# Side-chain swaps in a minibinder against a PAS domain S-box protein

The starting design was a three-helix minibinder of 64 residues, set against a helical patch on a PAS domain S-box protein from Nostocales. All structures and outcomes described here were computed, and none was measured.

Target sequence, possibly a single domain of the protein: MTHYIDEILNTAPCGFLSFTDDGTIVMVNATLLELLGQELDELWGKKIELILPIASRIFYQTHFFPLLKMHGKAEEIYFSLKSKQGNHIPVLVNGMRREKAGSFINECIFIPIHQRIQYEDEILKAKKVAEAATIAQKQADKALYCAKEQGRNQSVIFSY

Starting binder sequence: PTEEEFEAYYADFSDKVRGILNDEEAGITKEEIIEAQRELYHEDDPMYVRAAKRMVAELEAELQ

Folding the sequences together gives this model.
């Protein structure tokens, strides 16, 4: 039962991370490891600041973590993560603070914004192409209908 | 929000940023914080943006 849930989380299409209030990482899914180019033993037990560029570290301390502590959650927060190679990866973050075994665990999911922006761009482009094709088909149908009606009025009306 | 709510928010914001600056092991400079805060001005939270702008102005004045 628990192993099945862990496998779904481990390969979920979003990154997953949990950490203690002192910032110690205690769970990381395979999706997040792949996104960051990291191995589990490089992150497990390390401080969350390890994967945060300076801007995100400031934002984490001044805004994100206070929201988790005060409200129990932080939703739709823009963040940048830092890969092992030093690349900044923009992500959308949802965080939840949970009590477990008498202590608190902070759980976060991460969705890469670059892929989401690309996907939304492709959807918008496809929608514009489909709208243009619909308009062209309606114009072609109107022209065909007018030509057929003019020819039919000359020959079809006299048949009936 | 009220001005009093913002001033309390900024006091806490400022204390945390100054804590980062005082962490000698991290070695983060005022210039790095200024640049980092400007990258976050696109954040949608107006309270955060206002606090970040004020912090940048204070740090810039200190560097002159």
């Amino acid at each position: 039962m628990t192993h099945y849930i862990d496998e779904i989380l481990n390969t979920a299409p979003c990154g997953f991370l949990s950490f203690t209030d002192d910032g110690t990482i205690v769970m990381v899914n395979a999706t997040l490891l792949e996104l960051l180019g990291q191995e589990l033993d490089e992150l497990w037990g390390k401080k969350i600041e390890l994967i945060l560029p300076i801007a995100s570290r400031i934002f984490y301390q001044t805004h994100f973590f206070p929201l988790l502590k005060m409200h129990g959650k932080a939703e739709e927060i823009y963040f940048s993560l830092k890969s092992k190679q030093g690349n900044h990866i923009p992500v959308l973050v949802n965080g939840m603070r949970r009590e477990k075994a008498g202590s608190f665990i902070n759980e976060c999911i991460f969705i890469p914004i670059h892929q989401r922006i690309q996907y939304e761009d492709e959807i918008l482009k496809a929608k514009k192409v489909a709208e243009a094709a619909t308009i062209a088909q309606k114009q072609a149908d109107k022209a065909l209908y007018c030509a057929k009606e003019q020819g039919r009025n000359q020959s079809v009306i006299f048949s009936y | 929000p009220t001005e009093e709510e913002f001033e309390a928010y900024y006091a806490d914001f400022s204390d945390k940023v100054r804590g980062i600056l005082n962490d000698e092991e991290a070695g983060i400079t005022k210039e790095e914080i200024i640049e980092a805060q400007r990258e976050l001005y696109h954040e949608d939270d107006p309270m955060y943006v206002r606090a970040a702008k004020r912090m940048v102005a204070e740090l810039e004045a200190e560097l002159q």

The binder's second helix covered target Ile54, Ala55, Ile58 and Phe59 with Glu32, Ile33, Ala36, Gln37 and Leu40, flanked by loop residues Ile28 and Glu43. Its first helix brought Phe13, Lys16 and Ile20 against a surface formed by target Ile58, Gln61 and Thr62. Binder Tyr9 and Asp45 hydrogen-bonded to target His63, and the third helix contributed Tyr48. In each trial, a script made one swap in the current lead, the best design up to that point.

## p.Tyr48Phe

Binder Tyr48 lay against target Phe59 and His63, and this swap removed its hydroxyl. The change seemed to help predicted binding greatly, and the variant became the current lead. Phe48 kept the contact with target Phe59 but left His63, which also lost its hydrogen bond to binder Asp45. Meanwhile, binder Glu39 reached target Ala55 and binder Leu40 reached target Ile58. A wholly nonpolar ring may have let the binder settle more closely onto the hydrophobic patch.

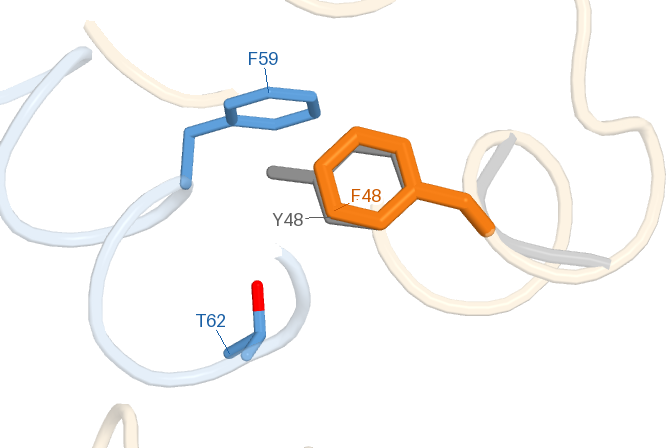
The p.Tyr48Phe swap near target Phe59 and Thr62, with the old side chain gray, the new one orange and target residues blue. Here and below, any dashes link polar atoms that lie close in one sampled model; some don't hold up in repeat predictions, and the text doesn't count them.

## p.Ala36Gly

Binder Ala36, whose methyl group glycine lacks, rested on target Ile54 and Ala55. The mutation was predicted to compromise affinity severely, and alanine stayed. The variant could not be placed reliably on the target. Glycine probably cost both a close nonpolar contact and some stability in the second helix.

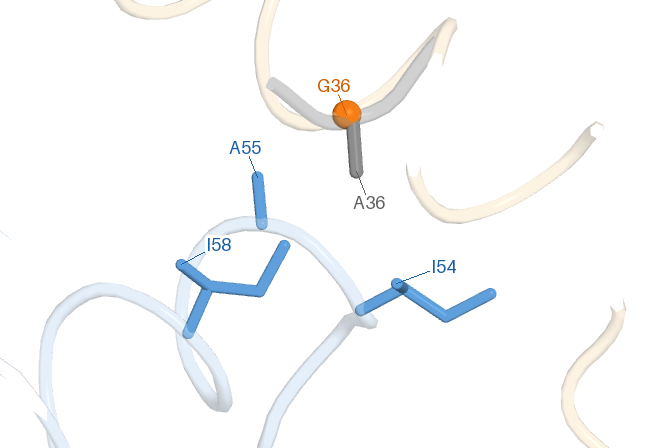
The p.Ala36Gly swap beside target Ile54, Ala55 and Ile58.

## p.Ile28Thr

Threonine replaced binder Ile28, a loop residue touching target Ile54. The predicted effect on binding was detrimental, and the swap was dropped. Thr28 still met target Ile54, but binder Ile20 parted from target Gln61, and binder Glu39 from target Ala55. A smaller, more polar side chain may have supported this edge of the interface less well.

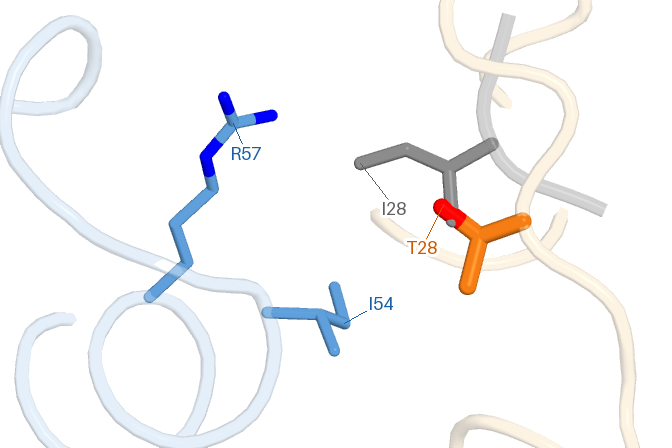
The p.Ile28Thr swap with target Ile54 and Arg57.

## p.Ala36Phe

This trial put an aromatic ring where binder Ala36 met target Ile54 and Ala55. The variant showed sharply reduced binding in the prediction and was set aside. No dependable bound arrangement emerged. The ring was presumably too bulky for a place where the helix ran so close to the target.

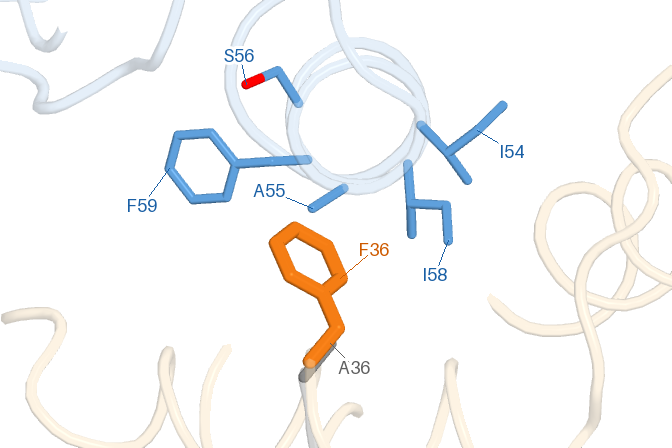
The p.Ala36Phe swap among target Ile54, Ala55, Ser56, Ile58 and Phe59.

## p.Ile28Val

Valine shortened binder Ile28, the loop's contact with target Ile54, by one carbon. With this swap, the binder was expected to bind worse, so isoleucine remained. Val28 still touched target Ile54, while binder Glu39 again lost target Ala55. Because nonpolar valine fell short as threonine had, side-chain size seemed a better explanation than polarity alone.

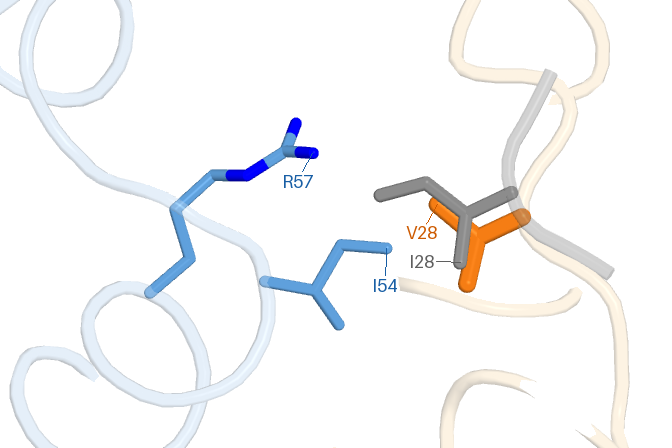
The p.Ile28Val swap near target Ile54 and Arg57.

## p.Phe48His

Binder Phe48, which leaned on target Phe59, was changed to histidine. In terms of predicted binding, this was a long step backward from the current lead, which kept phenylalanine. The binder's placement became uncertain. Both histidine and tyrosine carry polar groups, so their results together suggested a preference for a purely hydrophobic ring.

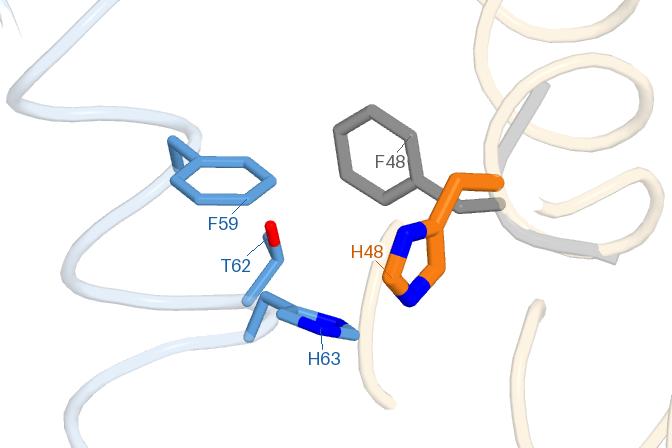
The p.Phe48His swap alongside target Phe59, Thr62 and His63.

## p.Glu39His

Histidine was introduced at binder Glu39, a second-helix residue in contact with target Ala55. The swap seemed to hurt modelled binding badly and was discarded. There was no trustworthy complex from which to read contacts. A rigid ring may have been unable to lie against the target as glutamate's flexible stem had.

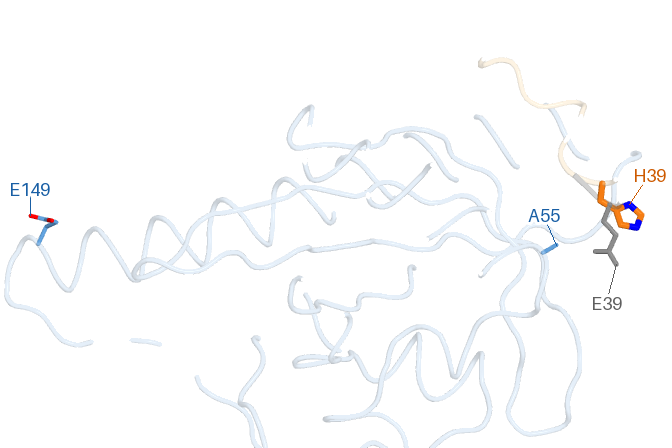
The p.Glu39His swap with target Ala55 and Glu149.

## p.Ala26Met

Binder Ala26, a loop residue that only grazed target Arg57, was lengthened to methionine. The mutation heavily compromised computed affinity and was not retained. The prediction settled on no clear binding mode. The faint original contact did little to explain so large an effect, although crowding of the loop was one possibility.

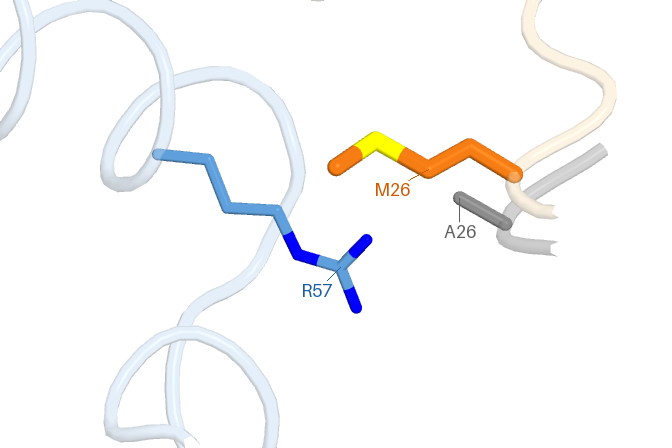
The p.Ala26Met swap beside target Arg57.

## p.Ala26Ser

Serine added a hydroxyl to binder Ala26, at its glancing contact with target Arg57. The effect on predicted binding was unfavorable, and alanine was kept. Ser26 made no consistent contact with the target, and binder Glu39 lost target Ala55. Taken with methionine, this hinted that the loop was best served by a residue both small and nonpolar.

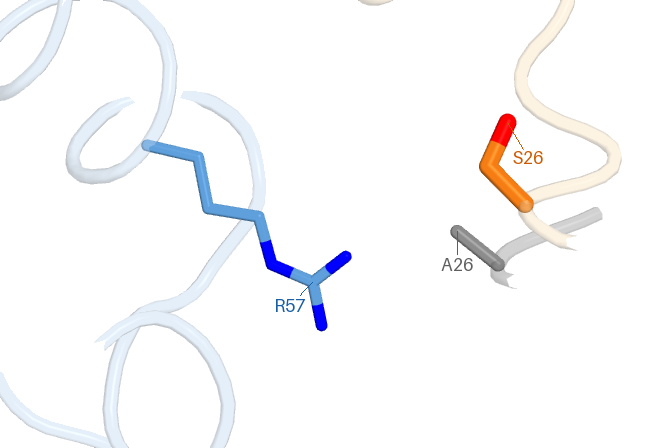
The p.Ala26Ser swap near target Arg57.

## p.Leu40Met

Binder Leu40, which spanned target Ala55, Ile58 and Phe59, was exchanged for methionine. The variant showed greatly reduced computed binding, leaving the current lead unchanged. Its position on the target was unresolved. Methionine is also hydrophobic, so leucine's branched shape and lower flexibility were probably what suited this site.

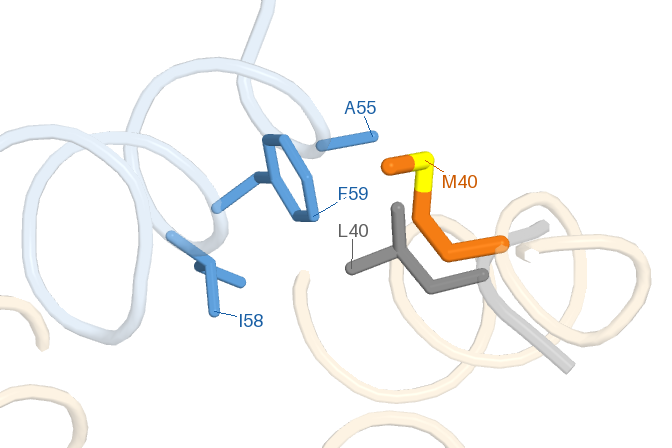
The p.Leu40Met swap among target Ala55, Ile58 and Phe59.

## p.Glu39Asp

Aspartate preserved the charge of binder Glu39 while shortening the side chain that touched target Ala55. Once this swap was made, the binder was predicted to bind far worse, and glutamate stayed. No reliable complex was obtained. Charge alone appeared insufficient: aspartate and histidine both lack glutamate's flexible reach and are less favorable in helices.

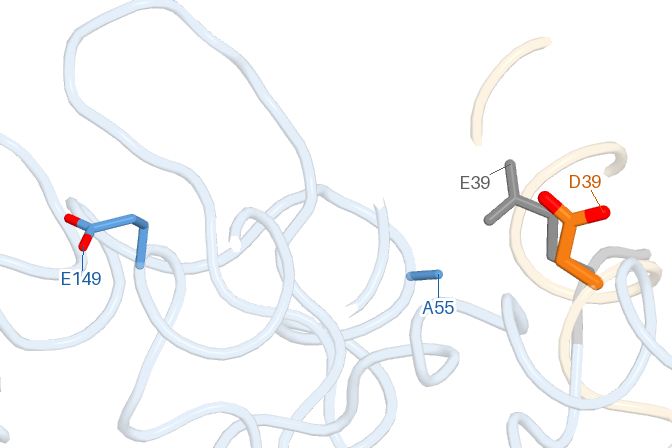
The p.Glu39Asp swap with target Ala55 and Glu149.

## p.Glu43Arg

Arginine reversed the charge of binder Glu43, a loop residue lying against target Phe59. In terms of predicted binding, this was a large improvement, and Arg43 joined Phe48 in the current lead. The arginine retained target Phe59, extended onto target Tyr78 and hydrogen-bonded to that residue's backbone. Its length and hydrogen-bond donors probably widened the interface by tying the loop to a target strand.

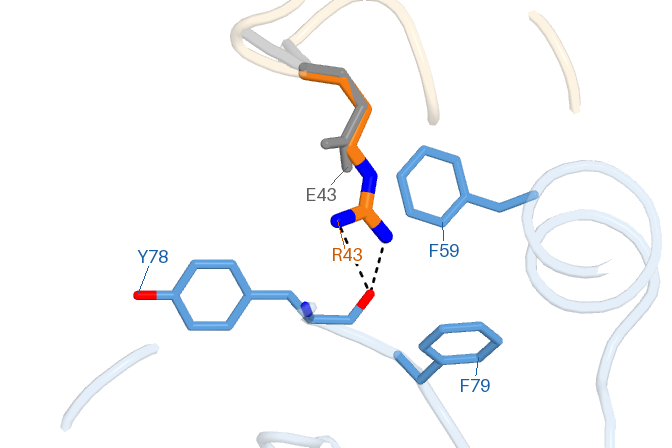
The p.Glu43Arg swap beside target Phe59, Tyr78 and Phe79.

## p.Ala36Gly in the presence of Arg43

Glycine again replaced binder Ala36, which still sat on target Ile54 and Ala55 in the updated lead. The swap seemed to hurt predicted binding severely and was rejected. Gly36 merely brushed target Ala55 and Ile58, the binder shifted, and its Ile20 lost a contact with target Arg57. Alanine's methyl group apparently helped to seat the helix, filling a space that glycine left empty and phenylalanine overfilled.

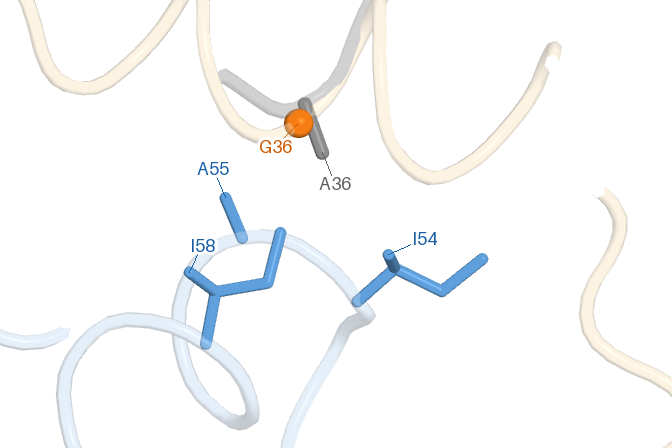
The p.Ala36Gly swap with target Ile54, Ala55 and Ile58.

## p.Gln37Leu

Leucine took the place of binder Gln37, which contacted target Ile58 from the second helix. The mutation boosted predicted affinity and was carried forward with Phe48 and Arg43. Leu37 touched the same target residue and gained no new partner. The benefit probably came from matching a hydrophobic side chain with another hydrocarbon in place of a polar amide.

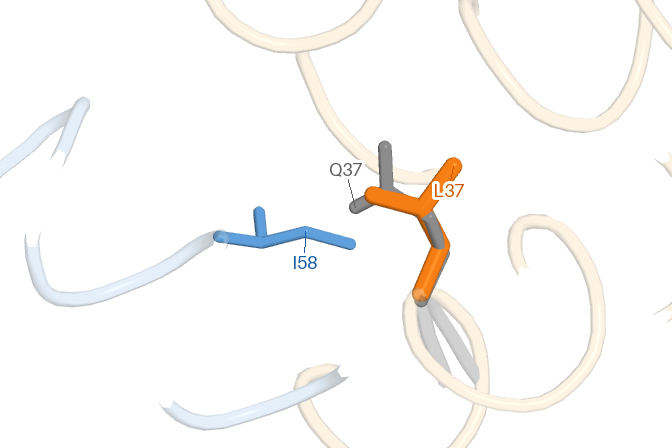
The p.Gln37Leu swap against target Ile58.

## p.Phe13Leu

Binder Phe13, which rested on target Thr62 from the first helix, was reduced to leucine. The modelled effect on binding was strongly detrimental, so phenylalanine remained. Leu13 still touched target Thr62, and the contacts therefore did not explain the loss. The ring may have offered a broader surface or better support for the binder's own fold.

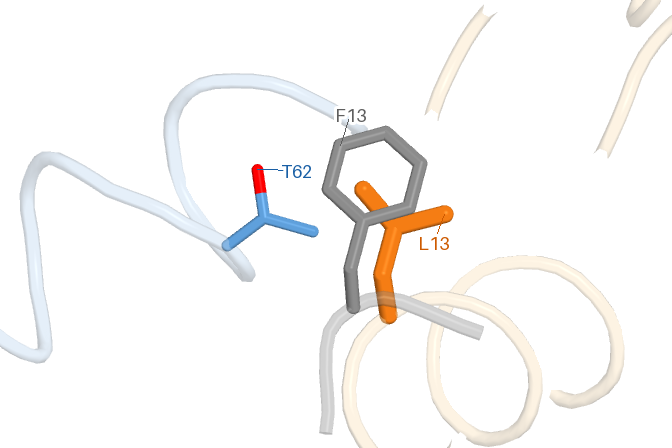
The p.Phe13Leu swap beside target Thr62.

## p.Leu37Ile

Binder Leu37, lying on target Ile58, was replaced by its isomer isoleucine. The variant showed essentially unchanged predicted binding, and the current lead kept leucine. Ile37 maintained the same contact, suggesting that hydrophobic character mattered more here than the position of the branch.

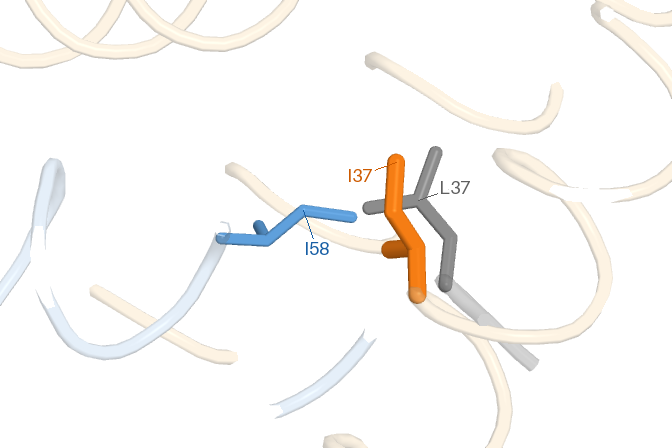
The p.Leu37Ile swap against target Ile58.

## The combined design: p.Gln37Leu/p.Glu43Arg/p.Tyr48Phe

The best design overall carried p.Gln37Leu/p.Glu43Arg/p.Tyr48Phe. It was predicted to bind far better than the starting design, and its interface was modelled with confidence.

Final binder sequence: PTEEEFEAYYADFSDKVRGILNDEEAGITKEEIIEALRELYHRDDPMFVRAAKRMVAELEAELQ

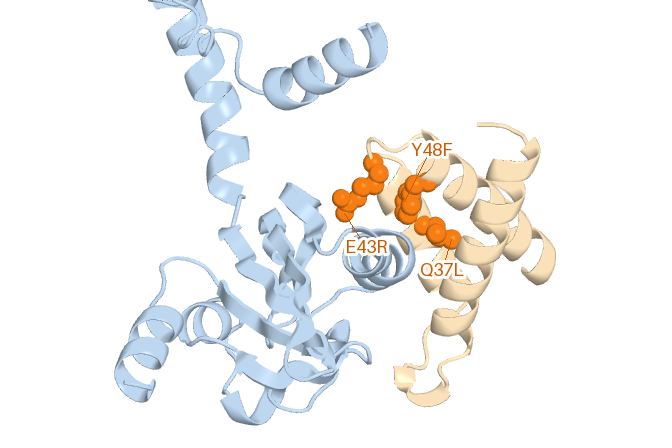
The whole final complex, with the target pale blue, the binder pale orange and the side chains changed by p.Gln37Leu/p.Glu43Arg/p.Tyr48Phe as orange spheres.

The predictions favored a closely fitted, nonpolar face over target Ile54, Ala55, Ile58 and Phe59. On the binder, this meant alanine at position 36, leucine at 40, leucine or isoleucine at 37, and phenylalanine at 48. Around that center, they favored the binder's Phe13 against target Thr62, a full-length Ile28 against target Ile54, Glu39 against target Ala55, and a small Ala26 in the loop. Binder Arg43 extended the site to target Tyr78 and its backbone. Binder Lys16, Ile20, Glu32 and Ile33 also made contacts, but their preferences went untested.

The changes to avoid in the binder, according to the predictions, were removing or greatly enlarging the side chain at 36, shortening those at 13, 28 or 39, and placing polar groups at 37 or 48. Methionine at 40, histidine at 39, and methionine or serine at 26 were also disfavored. Preserving charge or hydrophobicity was often not enough, as predicted binding also appeared to depend on the length and shape of each side chain.